Design review of a nanobody against a SufE family protein

The target is a SufE family protein from Sphingomonadales: MPLLFSDLADEWDAALDSDDRYRALIEFGRRLPPMDPALKTSATKVPGCSADVWVYPLEDNGLLRFQADSNADITRGVVAAIVSLVDGQTPAAILSTPIEAQLEALGLKRHLSANRTQGVPNMIARVREAAQRLAA

The starting nanobody, numbered sequentially rather than by an antibody scheme: QVQLQESGGGLVQPGGSLRLSCAASGSISSFEELGWYRQDPGKGRELVALILGDGLTIYAGSVKGRFTISRDNAKNTVYLEMSSLKPEDTAVYYCNALPDSGGESDNNFWGQGTQVTVSS

A model of the two together, with the target as the first chain:
């Protein structure tokens, strides 16, 4: 099943309290495909995150695919949300995707602590850097 | 390095109650996430409950309203109060701790597990 940002947004927007929002995020992160353990390296690790986060881009016939994981359930949900917006897309589509605006519309910073969102800019940068490299 | 040890598991009838404890070898007051997970044989670990550094609690939908997570920083202990237990709650229960800094650490700290069996 493809990982759709709209599925997270639907569950998140329906949430009645913080417990429900965190649970929606955690369940969304559990839908990430398994990341190859060999790809969890210092090169794929995203800096500035309170938990460990890995993102690996793979080119597939002009599209980018992303493997991602985290050792913390909440953070895995956060990186899953970002990946869901860009996975399986051309570099041009990724670079034109308003990732920050989509996360802001969801209200991520409003409902999660700074410790859980401080790494988001670096996660976004990782996917954009991959698109920039492939576009060149 | 923090070591975690679970206790309080056992055999209980459906509808019964148990209290699980997770004793830490050091201070838990600075931990960003403390939680309970459970695992059936041959399956991955499933989140049961989290308690965050700011005191917010998060529960799996299947246990919300029946289970309560709490922490006692003075005793460096995390608790899971389980009530209205069902056969599907049968699992090995694991305690987990995530430091408030992800810096050098690649791992959460995990306990060894305690078996909970709900059977008539």
């Amino acid at each position: 099943m493809p990982l759709l940002f709209s599925d997270l947004a639907d569950e998140w927007d329906a949430a009645l309290d913080s417990d429900d929002r965190y649970r929606a995020l955690i369940e969304f992160g559990r839908r990430l495909p398994p990341m190859d353990p060999a790809l969890k390296t210092s090169a794929t690790k995203v800096p500035g995150c309170s938990a460990d986060v890995w993102v690996y881009p793979l080119e597939d016939n002009g599209l980018l695919r992303f493997q991602a994981d985290s050792n913390a359930d909440i953070t895995r949900g956060v990186v899953a949300a970002i990946v869901s917006l860009v996975d399986g897309q051309t570099p041009a589509a990724i670079l034109s995707t308003p990732i920050e605006a989509q996360l802001e519309a969801l209200g991520l910073k409003r409902h999660l602590s700074a410790n859980r969102t401080q790494g988001v800019p670096n996660m976004i940068a990782r996917v954009r850097e991959a698109a920039q490299r492939l576009a060149a | 390095q923090v070591q975690l040890q679970e206790s309080g598991g056992g055999l209980v009838q459906p509808g019964g109650s148990l209290r699980l404890s997770c004793a830490a070898s050091g201070s838990i007051s600075s931990f960003e996430e403390l939680g309970w997970y459970r695992q059936d044989p041959g399956k991955g670990r499933e989140l049961v409950a989290l308690i965050l550094g700011d005191g917010l609690t998060i529960y799996a939908g299947s246990v919300k309203g029946r289970f309560t997570i709490s922490r006692d920083n003075a005793k460096n202990t995390v608790y899971l109060e389980m009530s209205s237990l069902k056969p599907e709650d049968t699992a090995v229960y694991y305690c987990n701790a995530l430091p408030d800094s992800g810096g050098e650490s690649d791992n959460n700290f995990w306990g060894q597990g305690t078996q909970v069996t709900v059977s008539s």

Every structure and outcome here reflects a computed view of the interface, not a laboratory measurement.

Step 1. The binder's leucine 50 goes to valine and asparagine 108 to glutamine, and the predicted verdict is strongly destabilizing for binding. In the starting design, Leu50 rests against target Ile74, while Asn108 touches target Asn71 and hydrogen-bonds to its backbone. The variant cannot be placed reliably, so its contacts cannot show which mutation does the harm. The starting design remains the incumbent, the best design so far.

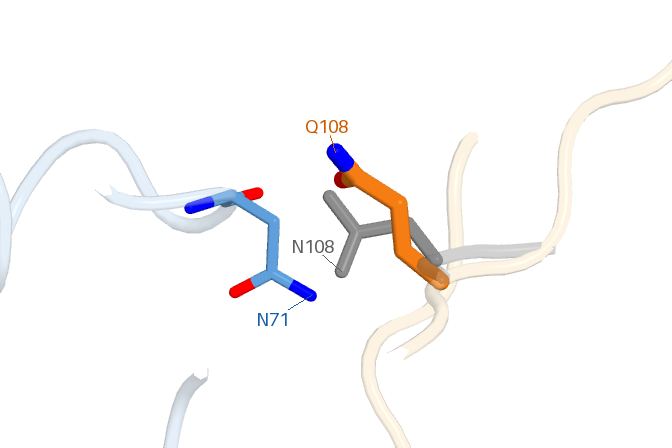
Asparagine 108 to glutamine is shown near target Asn71, with the variant laid onto the earlier pose, the old side chain gray, the new one orange and target residues blue. The close-ups each come from a single predicted structure, whose polar contacts are dashed; the discussion ignores those that don't recur across predictions.

Step 2. The binder carrying glycine 53 to serine and aspartate 54 to glutamate is predicted to outperform the incumbent. Neither original CDR2 residue holds a steady contact. Now Ser53 grazes target Arg116 and Glu54 forms a salt bridge with it, probably because the extra methylene brings the carboxylate within reach. Both mutations are carried forward.

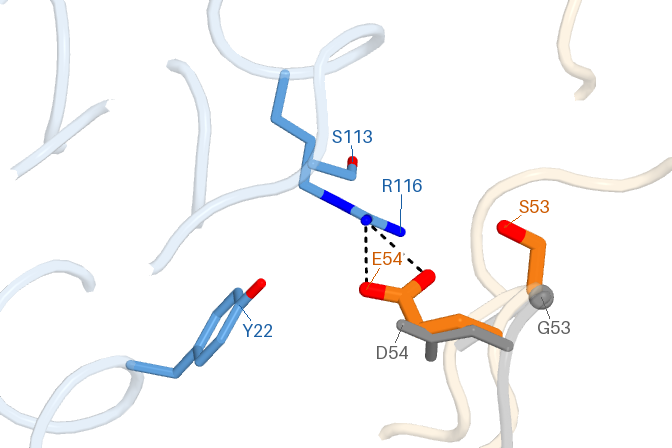
Aspartate 54 to glutamate and glycine 53 to serine are shown with target Tyr22, Ser113 and Arg116.

Step 3. The computed binding call for tyrosine 59 to histidine with asparagine 108 to histidine is essentially no change. His59 keeps the backbone hydrogen bonds to target Asp19 and Arg23, which need no particular side chain, and adds a side-chain bond to Asp19. His108 still bonds to the backbone of target Asn71 but gives up the other contacts with it. Elsewhere, binder Glu33 trades its salt bridge with target Arg116 for contacts at target Ala72 and Asp73. Gains and losses appear to cancel, and the incumbent stays.

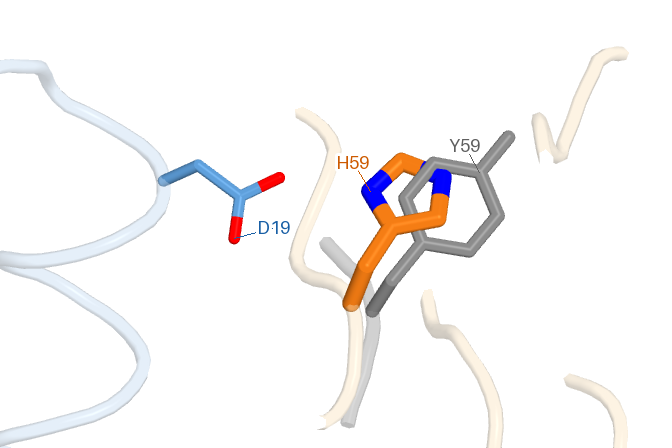
Tyrosine 59 to histidine is shown beside target Asp19.

Step 4. Modelling suggests that leucine 98 to phenylalanine with asparagine 108 to valine greatly hinders recognition of the target. In CDR3, Leu98 lies against target Ala51, and Phe98 extends to target Ser50 as well. Val108 stays against target Asn71 but loses the hydrogen bonds. The ring may crowd the target loop, though this pair alone cannot separate that from the lost bonds. The variant is dropped.

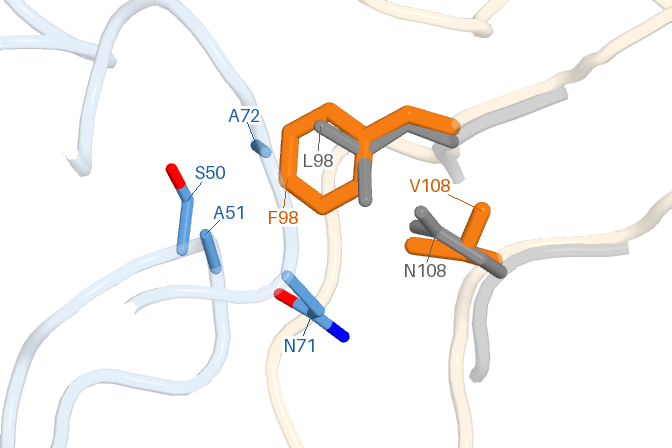
Leucine 98 to phenylalanine and asparagine 108 to valine are shown with target Ser50, Ala51, Asn71 and Ala72.

Step 5. Next to the incumbent, the variant with glutamate 54 to aspartate and asparagine 107 to tyrosine is expected to bind worse. Tyr107 in CDR3 only brushes target Asp52 and Asn71, as the asparagine does. The shorter Asp54 loses the salt bridge to target Arg116, and binder Glu32 and Leu52 also lose contacts with that arginine, making position 54 the likelier cause. Neither mutation is kept.

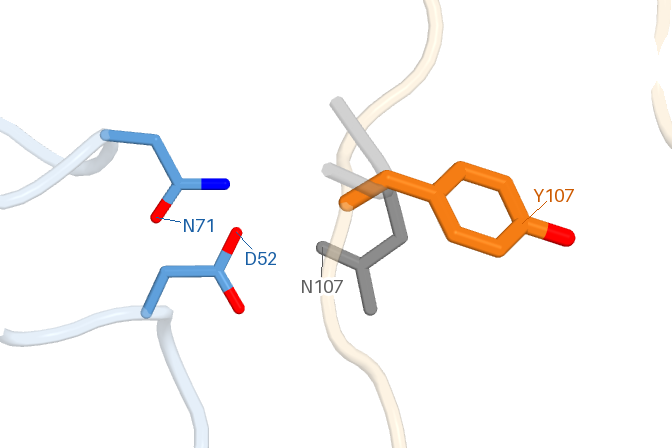
Asparagine 107 to tyrosine is shown near target Asp52 and Asn71.

Step 6. The mutations are leucine 50 to glycine and serine 53 to glutamate, and the modelled verdict is severely destabilizing for binding. In the incumbent, Leu50 lightly touches target Ile26 and Ile74, and Ser53 skims target Arg116. No dependable complex emerges for the variant. Glycine may leave a hole beside the isoleucines, and Glu53 adds a like charge next to binder Glu54, but neither effect is isolated. The incumbent stands.

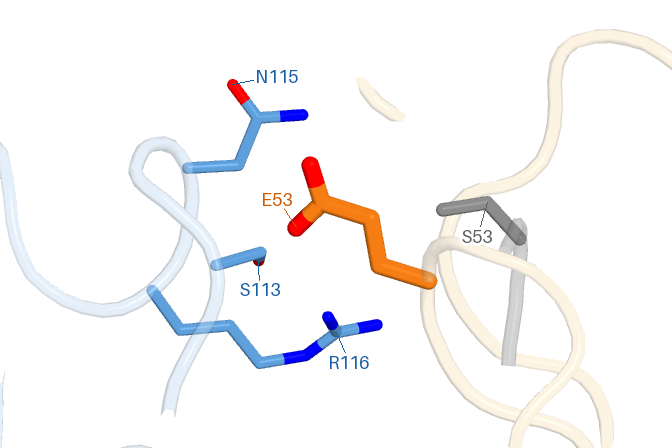
Serine 53 to glutamate is shown with the variant laid onto the earlier pose, near target Ser113, Asn115 and Arg116.

Step 7. With glycine 102 to proline and asparagine 108 to valine, the binder surpasses the incumbent in predicted binding. Gly102 has no steady partner, whereas Pro102 settles against target Cys49 and Ser50, and binder Asn107 gains a hydrogen bond to the backbone of that serine. Proline plausibly both stiffens CDR3 and supplies a packing surface. Val108 again touches target Asn71 without hydrogen bonds, which suggests that Phe98 is the main liability in step 4. Both mutations are adopted.

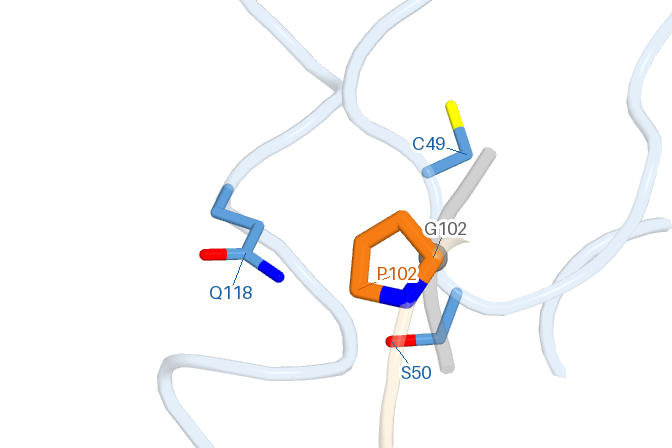
Glycine 102 to proline is shown with target Cys49, Ser50 and Gln118.

Step 8. For leucine 50 to arginine with leucine 56 to alanine, the predicted binding call is a large loss. These CDR2 leucines cover target side chains, Leu50 at Ile74 and Leu56 at Ser18 and Tyr22. The variant's placement is uncertain. Burying a charge beside an isoleucine would be costly, and alanine offers less surface, so either could contribute. The incumbent is unchanged.

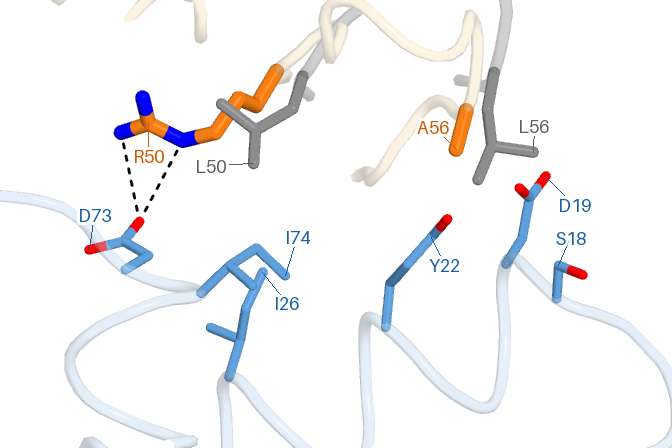
Leucine 56 to alanine and leucine 50 to arginine are shown with target residues including Ser18, Tyr22, Ile26 and Ile74.

Step 9. The model suggests that leucine 56 to phenylalanine with leucine 98 to tryptophan sharply impairs recognition. Aromatic rings replace the leucine at target Ser18 and Tyr22 and the leucine at target Ala51, and no trustworthy binding arrangement results. Excess bulk at binder position 98 would agree with step 4, although Phe56 may share the blame. Both are discarded.

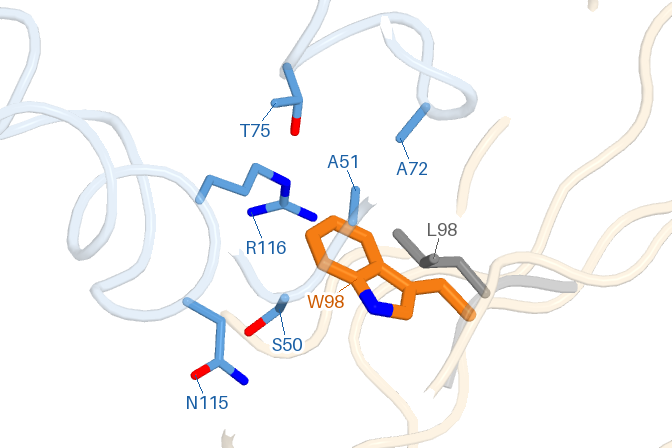
Leucine 98 to tryptophan is shown with target Ser50, Ala51, Ala72, Thr75, Asn115 and Arg116.

Step 10. Compared with the incumbent, the proline 99 to leucine variant is predicted to bind better. Pro99 in CDR3 has no lasting contact, and Leu99 only just reaches target Ser50. The gain belongs to this mutation alone, yet so light a touch hardly explains it. Releasing proline's backbone constraint may help the loop fit. Leu99 joins the incumbent.

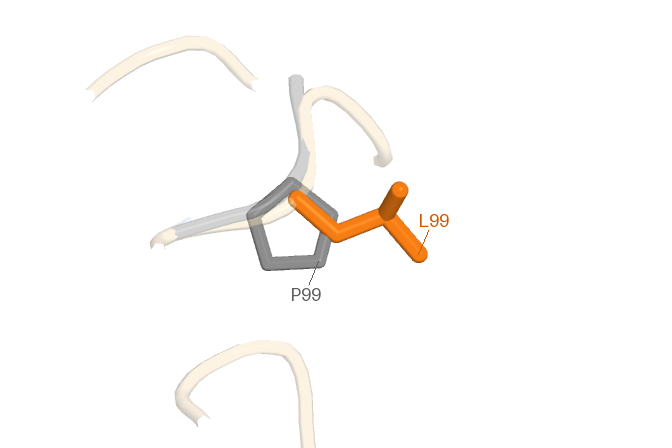
Proline 99 to leucine is shown with no target residue close enough to draw.

Step 11. Leucine 98 goes to phenylalanine and serine 101 to asparagine, with a computed verdict of strongly destabilizing for binding. Phe98 adds target Ala72 to the leucine's contacts with target Ser50 and Ala51. However, binder residues 101 and 32 lose their hydrogen bonds to Ser50, and CDR2 loses contacts with target Ile74 and Asp19. The larger ring seems to touch more while displacing its neighbours, though Asn101 could also be responsible. The incumbent holds.

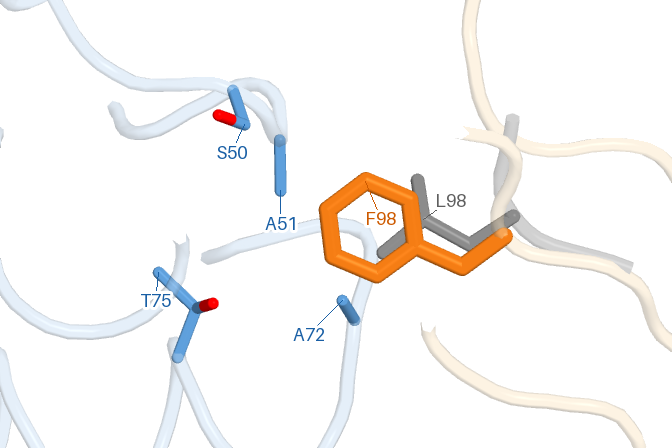
Leucine 98 to phenylalanine is shown with target Ser50, Ala51, Ala72 and Thr75.

Step 12. The binder bearing leucine 34 to methionine and glutamate 104 to serine outperforms the incumbent in modelled binding. Neither position, in CDR1 and CDR3 respectively, steadily touches the target before or after. Elsewhere, binder Pro102 regains packing against target Cys49, and binder Glu33 loses its salt bridge to target Arg116. These contacts offer no clear explanation. Both mutations are carried forward.

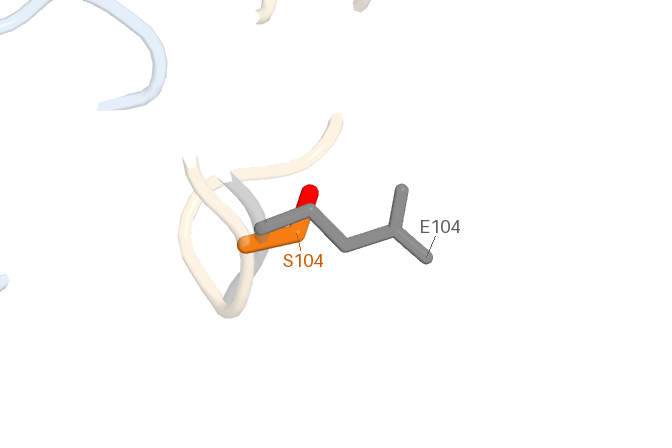
Glutamate 104 to serine is shown with no target residue near enough to appear.

Step 13. The predicted call for glutamate 33 to aspartate with leucine 52 to valine is a large loss of binding. Asp33 in CDR1 forms a salt bridge with target Arg116, which Glu33 merely grazes. Leu52, however, nestles among target Tyr22, Ile74 and Arg116, while the shorter Val52 leaves the tyrosine and scarcely reaches the others. The new charge pair apparently cannot repay that lost packing. Neither mutation is retained.

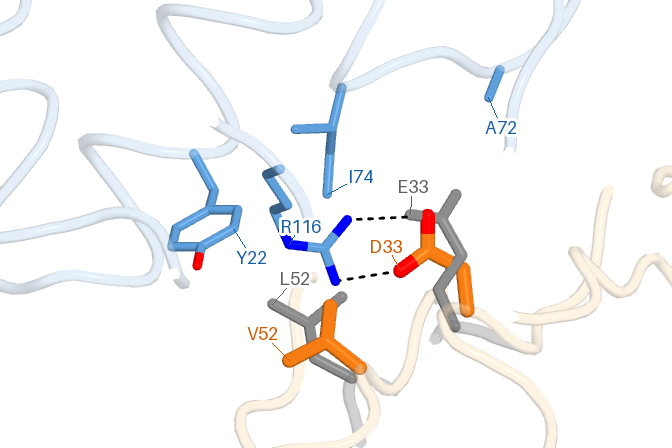
Leucine 52 to valine and glutamate 33 to aspartate are shown with target Tyr22, Ala72, Ile74 and Arg116.

Step 14. Modelling indicates that glutamate 54 to aspartate with proline 102 to glycine hinders recognition. Asp54 gives up the bridge to target Arg116, and Gly102 keeps only a faint touch on target Cys49 where proline packs against it and target Gln118. CDR3 also loses hydrogen bonds to target Ser50 and Asn115. New polar contacts with target Lys45, Asp52 and Arg116 evidently do not compensate, and the incumbent stays.

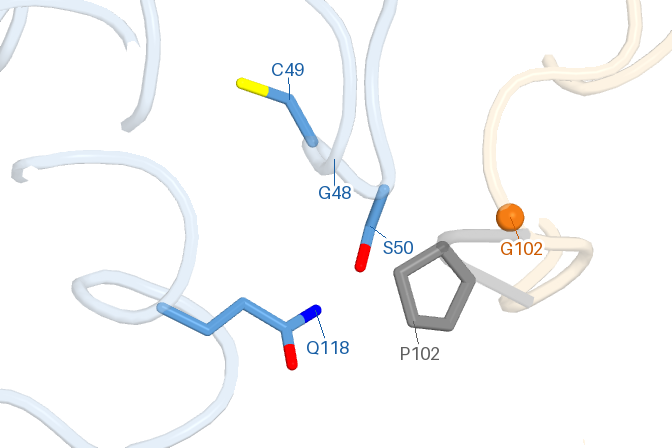
Proline 102 to glycine is shown with target Gly48, Cys49, Ser50 and Gln118.

Step 15. Beside the incumbent, the isoleucine 58 to arginine variant is expected to bind far worse. Ile58 in CDR2 lies across Tyr22 and Arg23 on a target helix, and this mutation alone leaves the binder without a reliable placement. The likely reason is that it exchanges a compact nonpolar contact for a positive charge next to a target arginine. Ile58 is kept.

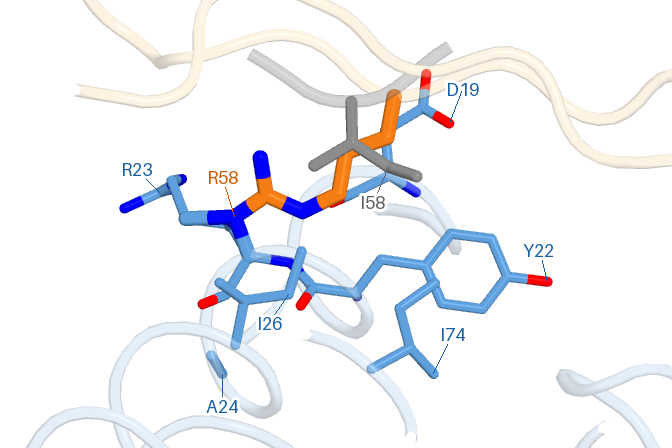
Isoleucine 58 to arginine is shown with target residues including Asp19, Tyr22, Arg23 and Ile26.

Step 16. The change is glutamate 54 to aspartate with leucine 56 to serine, and the predicted verdict is destabilizing for binding. Ser56 loses the leucine's contact with target Ser18. Asp54 again falls short of target Arg116, and binder Leu52 also comes off that arginine, although binder Glu33 pairs with it. Every return to aspartate fares worse, which supports a need for glutamate's length without isolating it. The variant is set aside.

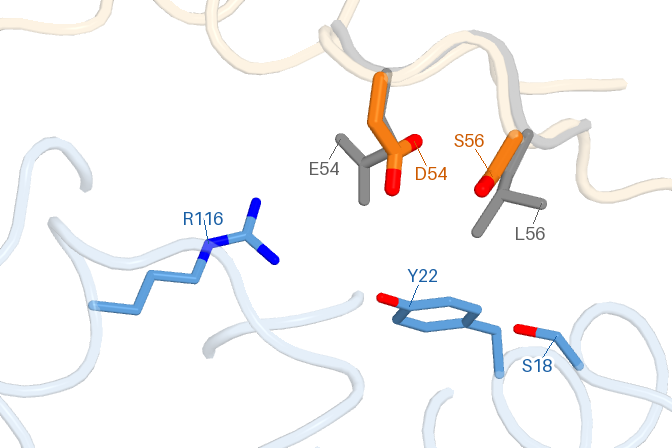
Glutamate 54 to aspartate and leucine 56 to serine are shown with target Ser18, Tyr22 and Arg116.

Step 17. The binder carrying leucine 50 to isoleucine roughly matches the incumbent in predicted binding. Leu50 sits against target Ile74, whereas Ile50 just brushes target Ile26, and binder Leu52 also slips off Ile74. Given the losses in variants containing valine, glycine or arginine here, leucine-sized nonpolar volume may matter more than the exact contact. Leu50 stays.

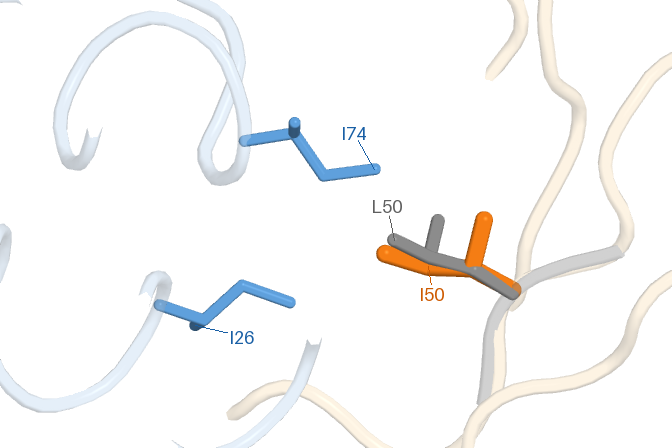
Leucine 50 to isoleucine is shown with target Ile26 and Ile74.

The best design overall is the incumbent from step 12: QVQLQESGGGLVQPGGSLRLSCAASGSISSFEEMGWYRQDPGKGRELVALILSEGLTIYAGSVKGRFTISRDNAKNTVYLEMSSLKPEDTAVYYCNALLDSPGSSDNVFWGQGTQVTVSS

It differs from the start by Met34, Ser53, Glu54, Leu99, Pro102, Ser104 and Val108. Its interface is modelled with confidence, and its predicted binding is far better than that of the starting design.

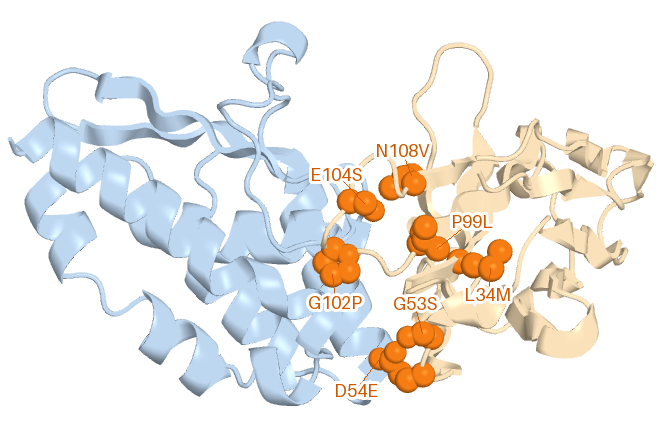
The whole final complex is shown with the target pale blue, the binder pale orange and the side chains that differ from the start as orange spheres.

The predictions favor a nonpolar binder surface over target Tyr22, Ile26 and Ile74, supplied by Leu47, Leu52, Ile58 and leucine or isoleucine at 50, with Leu56 alongside at target Ser18. Around it, they favor acids that reach target Arg116, here Glu32 and Glu54. Binder Tyr37 hydrogen-bonds to target Asp73 and binder Lys64 pairs with target Asp19 and Asp20, though neither is tested by mutation. Binder position 59 works through its backbone and appears to accept tyrosine or histidine.

In CDR3, the predictions favor Leu98 and Pro102 against the target loop from Cys49 to Ala51, with leucine rather than proline at 99. Hydrogen bonds from Ser101 and Asn107 to target Ser50, and from Asp100 to target Asn115, accompany that fit, while position 108 need not be polar. They argue against arginine at binder position 58 and, on the less certain evidence of paired mutations, against aromatic bulk at 98, small or charged residues at 50, and shorter side chains at 52, 54 and 56.